# Substitutions in a minibinder against a DUF1934 protein

The target is a DUF1934 domain-containing protein from Lachnospiraceae, possibly represented here by a single domain. The site is built mostly from β-strands, together with loops that include the acidic stretch around residues 46–49 and the segment at 93–95.

Target sequence: MKENVLISITGRHLTDEDENTIETKQPGKYAYFRGKHIIRYEEYPELEDDVPPIAVPCMLKLDANNVVLTKKGDTPMKMHFSPGISHNTLYQTPIGALPLSIDTTHLEMIENDNEIRVELSYSLNMNGSPVSECTMSILVQ

The starting binder has 85 residues and three helices: MKKSKRKKLDELVKEIAKFLDGVRKKIKKELKKGESKVSRKKDKKFLKELKEILDDPKLSPSDIAKKIIKFITKHLFEYQFQFRR

Backbone model:
Amino acid sequence: MKENVLISITGRHLTDEDENTIETKQPGKYAYFRGKHIIRYEEYPELEDDVPPIAVPCMLKLDANNVVLTKKGDTPMKMHFSPGISHNTLYQTPIGALPLSIDTTHLEMIENDNEIRVELSYSLNMNGSPVSECTMSILVQ
Amino acid sequence: MKKSKRKKLDELVKEIAKFLDGVRKKIKKELKKGESKVSRKKDKKFLKELKEILDDPKLSPSDIAKKIIKFITKHLFEYQFQFRR
Repeated sequence: MKENVLISITGRHLTDEDENTIETKQPGKYAYFRGKHIIRYEEYPELEDDVPPIAVPCMLKLDANNVVLTKKGDTPMKMHFSPGISHNTLYQTPIGALPLSIDTTHLEMIENDNEIRVELSYSLNMNGSPVSECTMSILVQ
Repeated sequence: MKKSKRKKLDELVKEIAKFLDGVRKKIKKELKKGESKVSRKKDKKFLKELKEILDDPKLSPSDIAKKIIKFITKHLFEYQFQFRR
């Protein structure tokens, strides 16, 4: 893998009545460290119309059984995806943090010298009950 | 069984009720402070949309809870990507 990469992420939120899809594509920096693929990139969330966006540092850490997504900034986030292990996270909102758990039902990673592809299926749970069913596709090239 | 699934649903409803109590208090507090402290466009949108659901006189408490779950899950999904739409 080269140092300068393109990160494509497609998220799907599945409900009984509709389906939401979010696609992002941005440049980033790749490194391999202690058996993990480390991808760093930035996001630029929208602020007030007159205010320039502030960069939010993001990181993906990937191995065969784990995907960890972290975002810094004033509303930080960490999501850990691992089949068979429920991981907790805090969802930061303007009115407070909501505790959630992540149950990963499918994780597949395919890698070669030129790219990494990850397919995830997971549920987000509030107080032990699923409130969201999602998939995420990650391509690093 | 049905008893196990109903017990989990009852617990979820209780947790949502605690969340809604916290939300109402937080909105009331932030409104008294003055809305100029909410500087990000997405935070203002979040508070506005949430207030619209909570204040809708046509919604039953059950409808409010359902709409709040749907609102939270949609916002959480978008929050995962922090994307601009």

All structures, and all gains, losses and ties in binding, are computed rather than measured. Each mutant is made from, and compared with, the working design, the best so far. Substituted residues always belong to the binder, and their contact partners to the target.

## E11->Y + K41->A + Y79->R + F81->V

E11, in helix 1, has no lasting contact, and K41, in helix 2, forms a salt bridge with target D49. Y79, in helix 3, lies against target M77 and Y91, and F81, in the tail beyond, covers I9, G11, I22 and M136. Neither the mutant nor the working design is predicted to be the better binder, so the latter stays.

R79 keeps the M77 and Y91 contacts and adds a backbone hydrogen bond to K71, while V81 retains only I22 and the D49 bridge disappears. Gains and losses may cancel.

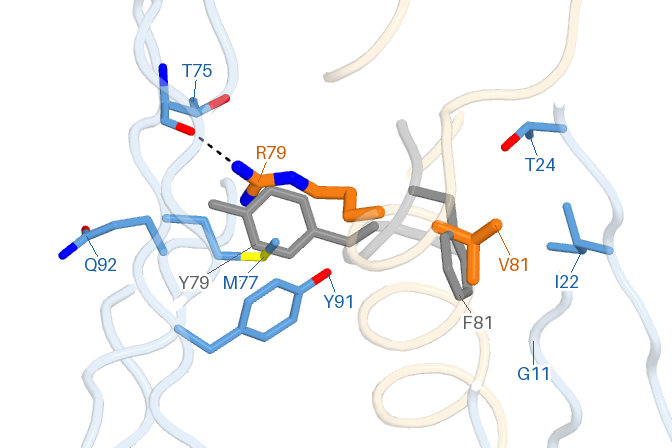
Y79->R and F81->V near target I22, M77 and Y91, with old side chains gray, new ones orange and target residues blue. Dashes in these pictures mark polar contacts in a single prediction; the text goes by what most predictions agree on, which may be fewer bonds.

## L12->F + K41->F + F46->T + E78->L

L12 touches target S129, K41 pairs with D49, F46 in helix 2 rests on T93 and P94, and E78 meets I22. Predicted affinity turns out lower.

The mutant cannot be placed reliably on the target. Losing a salt bridge and an aromatic contact together is a plausible cause.

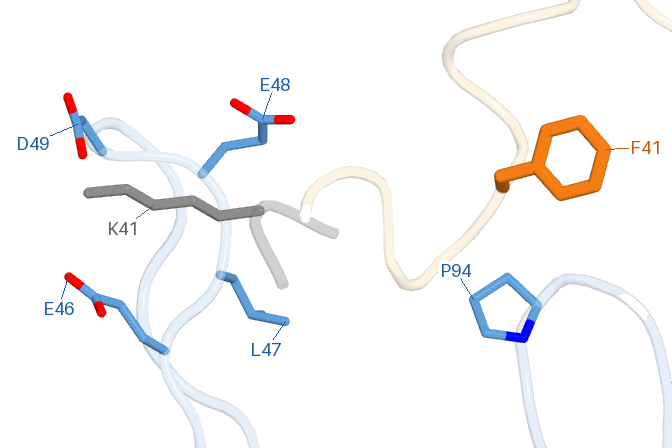
K41->F beside target E46 to D49, with the mutant laid onto the earlier pose.

## D43->A + I72->V + F77->M

D43 contacts target P94. In helix 3, I72 meets Y91 and L98, and F77 spreads across G11, R12, H13, N20 and I22. These substitutions are predicted to hurt binding.

Again the binding mode is uncertain. Flexible methionine may replace a flat ring poorly on these strands, though all three changes remove bulk.

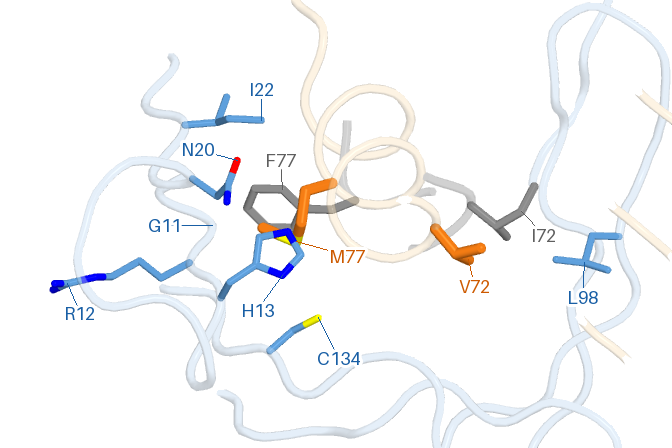
F77->M and I72->V near target H13, I22 and L98.

## S39->G + Q80->E + R85->Q

Loop residue S39 grazes target E48, and terminal R85 grazes E46. Q80, ending helix 3, touches M79 and hydrogen-bonds to Y122 and, through backbone, K71. Binding is computed to be tighter, and the mutant becomes the working design.

E80 keeps those contacts and adds a hydrogen bond to H13, while Q85 settles against E46. A carboxylate probably suits the neighboring histidine and tyrosine donors, although its effect is not isolated.

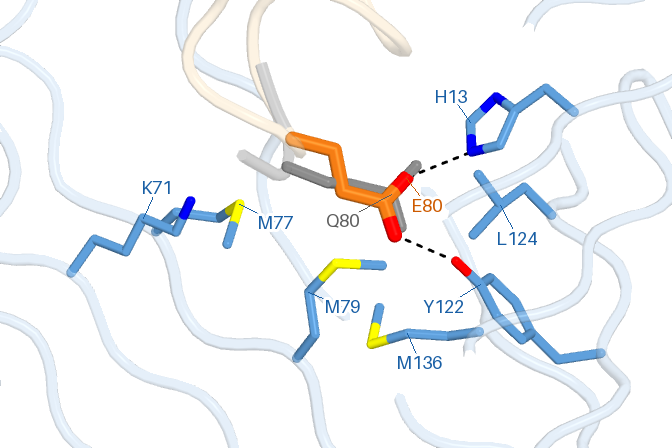
Q80->E among target H13, K71, M79 and Y122.

## K8->R + L12->M + F77->W + Y79->A

K8 and L12 lie near target S129, F77 covers H13, N20 and I22, and Y79 meets M77 and Y91. The changes make the binder a worse predicted partner.

No dependable complex emerges. Tryptophan may be too large for its place, and alanine removes the reach of position 79.

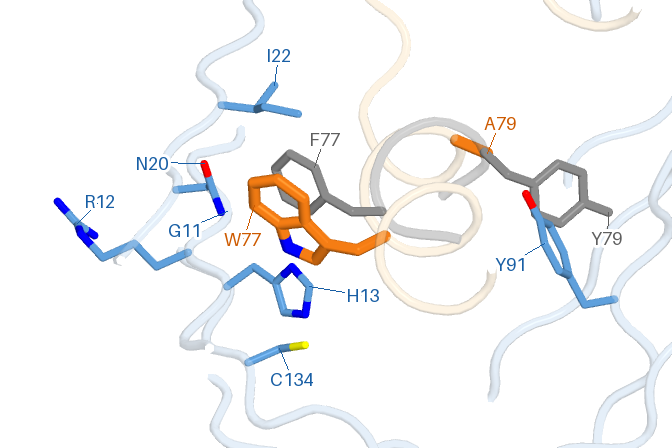
F77->W and Y79->A near target H13, I22 and Y91.

## I27->L + K42->Y + D43->Y + L50->R

I27 skims target I95 and K42 skims E46, while D43 and L50 contact P94 and I95, respectively. Of the two designs, the working design is by far the better predicted binder.

The mutant's placement is unresolved. Charged arginine and bulky tyrosine could both disturb the fit against this nonpolar loop tip.

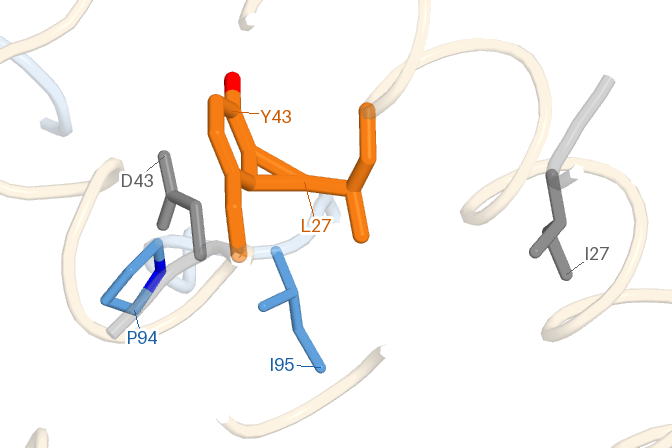
D43->Y and I27->L beside target P94 and I95.

## L9->V + L76->N + Y79->W

L9 has no stable partner. L76, in helix 3, nestles against target Y91, L100 and L124, and Y79 adjoins M77 and Y91. Modelled affinity comes out much lower.

There is no trustworthy structure, but burying asparagine's polar amide among leucines would be costly, and tryptophan might add crowding.

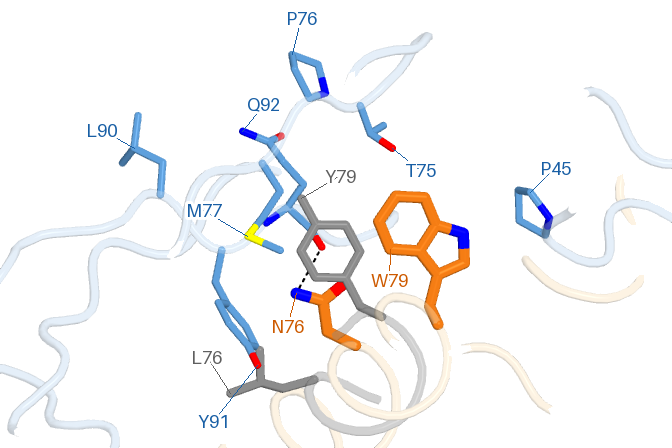
Y79->W and L76->N near target M77 and Y91.

## I16->V + V23->L + K70->L + E80->K

In helix 1, I16 and V23 lightly touch target M126 and I95. K70 forms a salt bridge with E17, and E80 hydrogen-bonds to H13 and Y122. This combination is expected to harm binding.

The binder shifts. L70 meets T15 but cannot pair with E17, and K80 keeps the Y122 bond but loses H13. Reversing the charge near target K71 is probably unfavorable.

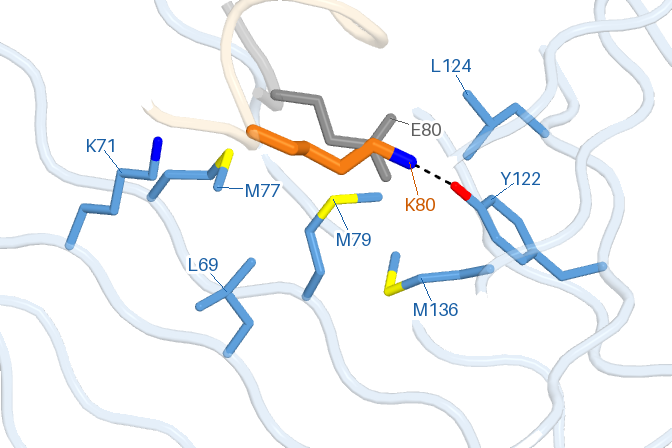
E80->K among target H13, K71, M79 and Y122.

## F46->M + Q82->R

F46 rests on target T93 and P94, and Q82, in the tail, touches E43. The computation gives much weaker binding.

No reliable arrangement is found. Methionine may stack less well against proline than a ring does, or arginine may fit poorly despite the nearby glutamate.

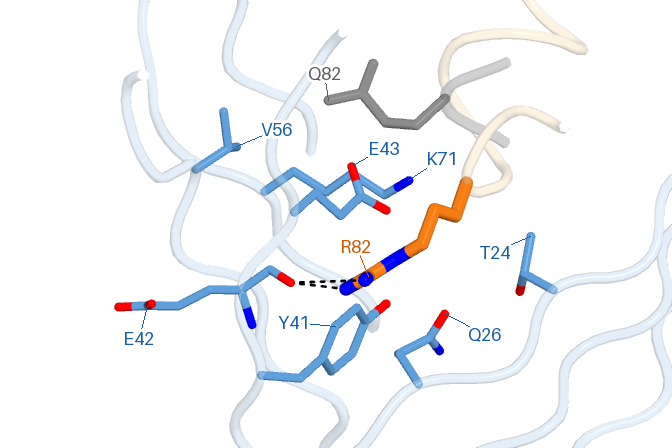
Q82->R near target Y41, E43 and K71.

## V23->A + L47->F + F77->Y + Q85->E

V23 grazes target I95, L47 meets P94, F77 spans R12, H13 and N20 to I22, and Q85 touches E46. The substitutions make the design bind worse in the model.

F47 reaches both P94 and I95, but Y77 keeps only H13 and N20, and E85 leaves E46, perhaps through charge repulsion. The added hydroxyl may stop the ring at 77 from seating fully.

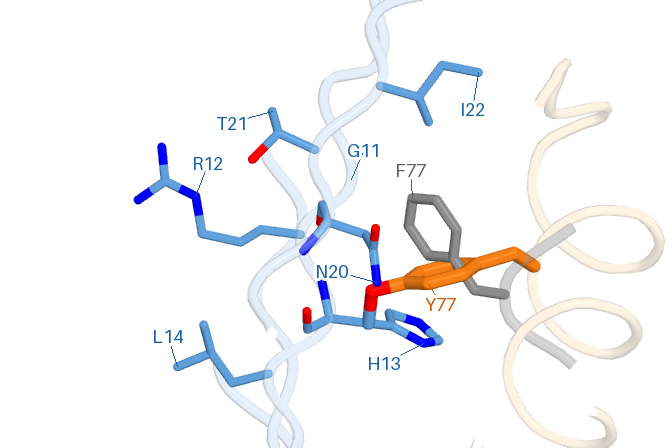
F77->Y near target R12, H13, N20 and I22.

## R40->Y + F46->R

Loop residue R40 forms a salt bridge with target D74, and F46 covers T93 and P94. The better predicted binder is the working design.

The mutant has no well-defined position. Every mutant replacing F46 so far has fared badly, suggesting that its ring matters, though none changes it alone.

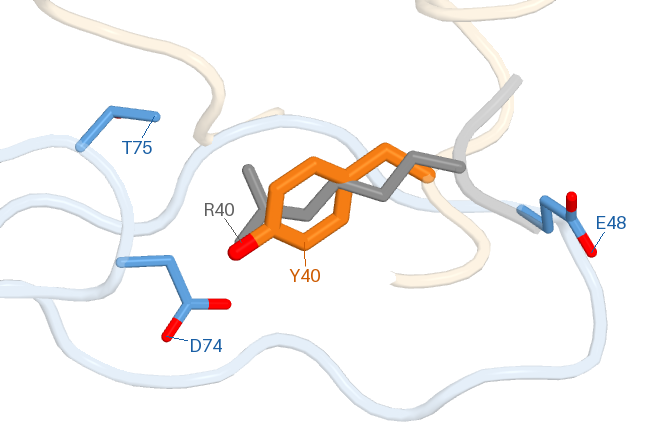
R40->Y near target E48, D74 and T75, with the mutant laid onto the earlier pose.

## I27->V + R40->Y + H75->F + R84->Q

R40 pairs with target D74, while I27, H75 in helix 3 and R84 in the tail only brush I95, Y91 and E46, respectively. Predicted affinity turns out higher, and the mutant becomes the working design.

Y40 lies against P45 and L47, and helix 1 gains contacts with S129. Nonpolar packing may compensate for the lost salt bridge. Since Y40 is accommodated here, R46 is the likelier problem in the previous mutant.

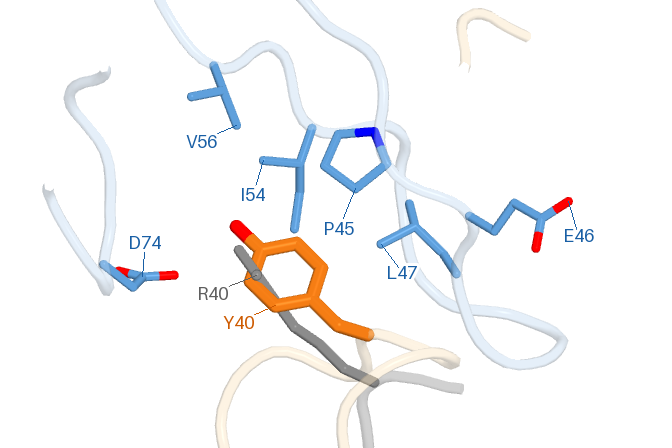
R40->Y near target P45, L47 and D74, with the old binder laid onto the new pose.

## G34->Y + Q82->P

G34, late in helix 1, has no persistent contact, and Q82 now only skims target E43 and K71. The pair is predicted to help binding and is carried forward.

P82 sits against I9 and Y34 grazes E48, which also gains a backbone hydrogen bond from binder G39. Proline may stiffen the tail and suit nonpolar I9 better than glutamine or arginine.

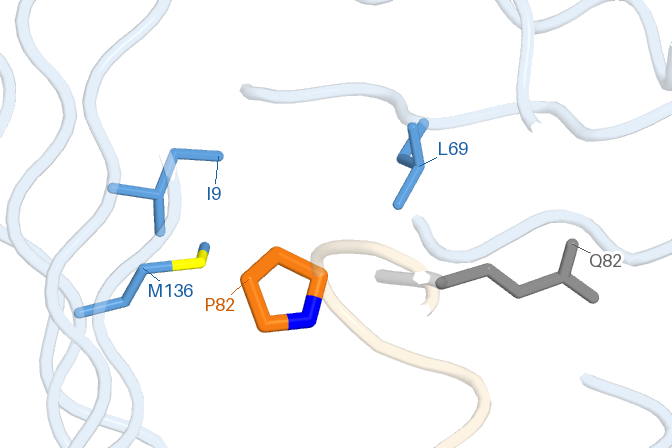
Q82->P near target I9, L69 and M136, with the old binder laid onto the new pose.

## K26->I + K70->R + L76->A + Y79->K

K26 touches target I95, K70 now only grazes E17, L76 meets M77 and Y91, and Y79 has lost its steady contacts. Computed binding is tighter, and all four substitutions are kept.

I26 offers I95 a nonpolar partner, R70 restores the E17 salt bridge, and A76 still touches Y91. K79 lies along M77 and Y91, with a backbone hydrogen bond to K71, as R79 did. Small, nonpolar alanine may make room for this without asparagine's burial cost.

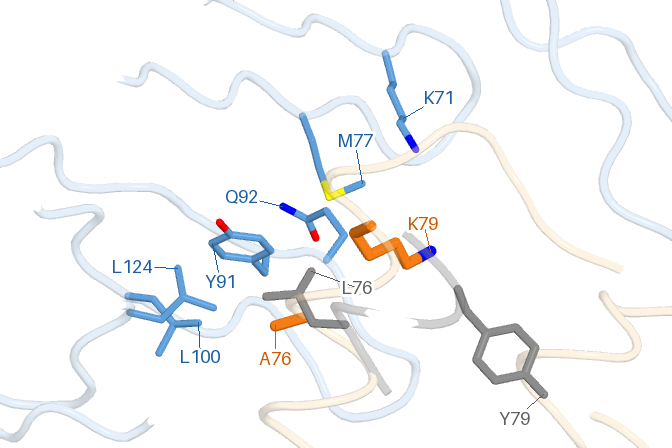
L76->A and Y79->K near target K71, M77 and Y91.

## K37->L + K74->N

Loop residue K37 brushes target E48, and K74, in helix 3, lies across H13 and N20. The changes make the design a far worse predicted binder.

L37 has no steady contact, N74 scarcely reaches its partners, and binder K41 loses a salt bridge with E46. Shortening position 74 and removing two positive charges facing an acidic target may both contribute.

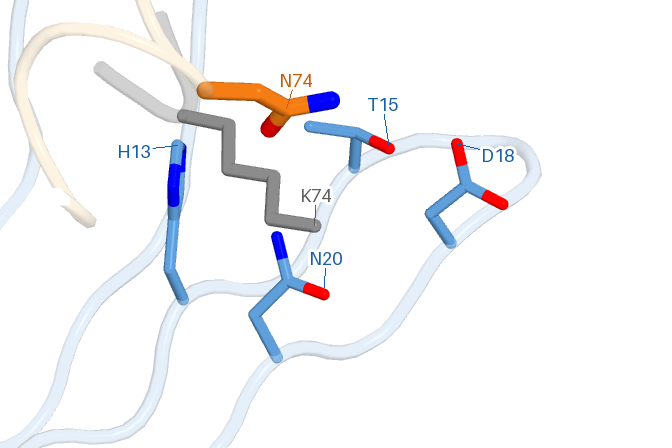
K74->N near target H13, D18 and N20.

## L12->M + E80->Y

L12 contacts target M126 and S129. E80 sits among target M79, F81, Y91 and Y122, hydrogen-bonding to both tyrosines. Of the two designs, the working design is expected to bind much better.

M12 disengages, while Y80 lies against M77 and Y91 and bonds to the Q92 backbone instead. The ring is probably too large for glutamate's niche, though the lost helix 1 contacts may also count.

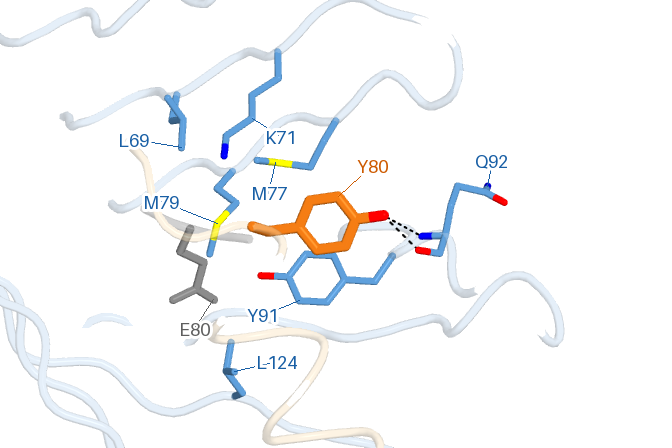
E80->Y near target M77, M79, Y91 and Q92.

## K8->L + S62->L + F83->K

K8 touches target S129 and shares a backbone hydrogen bond with it, while S62, in helix 3, has no partner. F83, in the tail, rests on E43 and P45, with a backbone bond to E43. Predicted affinity falls sharply.

None of the new residues holds a contact, and the binder also releases P130, M126 and V131. It seems to loosen at both ends.

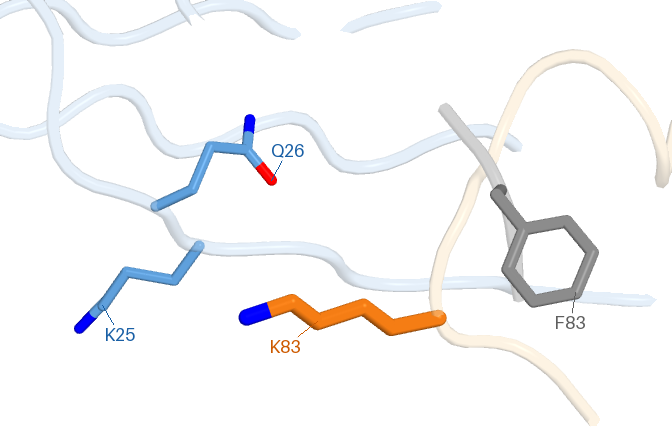
F83->K near target K25 and Q26, with the old binder laid onto the new pose.

## The final design

The best design is the mutant made by K26->I + K70->R + L76->A + Y79->K, which also inherits the three earlier accepted sets. It is predicted to bind far better than the starting design, with a confidently modelled interface.

Final sequence: MKKSKRKKLDELVKEIAKFLDGVRKIVKKELKKYESKVGYKKDKKFLKELKEILDDPKLSPSDIAKKIIRFITKFAFEKEFPFQQ

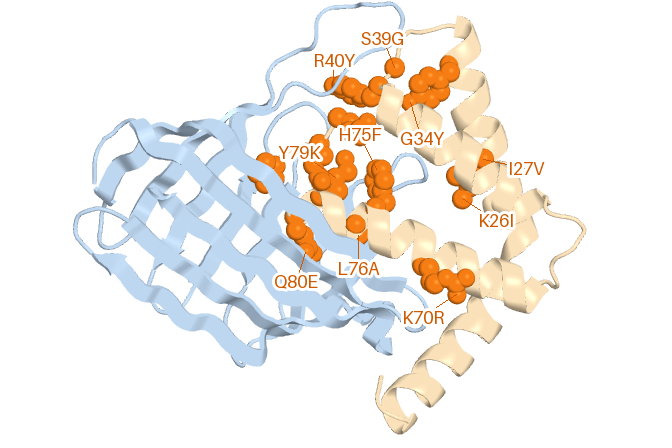
The final complex, with the target pale blue, the binder pale orange and side chains that differ from the start as orange spheres.

## What the target wants from a binder

Because substitutions came in groups, these preferences are inferences. The predictions favor an interface centered on the end of helix 3 and the tail. There the binder uses phenylalanine at 77 over target G11 to H13 and I22, a long basic side chain at 79 along M77 and Y91, and glutamate at 80 to accept tyrosine hydrogen bonds. Alanine suffices at 76, and nonpolar F81, P82 and F83 extend the contact to target I9, M136 and P45.

Around this center, they favor nonpolar binder residues at 26, 46, 47 and 50 against target P94 and I95, especially phenylalanine at 46, and tyrosine at 40 against P45 and L47. Binder K41, K44 and R70 complement target glutamates, K74 reaches H13 and N20, and K8 and L12 hold the region around S129.

The predictions discourage replacing binder L12, D43, F46 or F77, putting asparagine at 74 or 76, placing lysine or tyrosine at 80, and adding positive charge at 50, 82 or 83.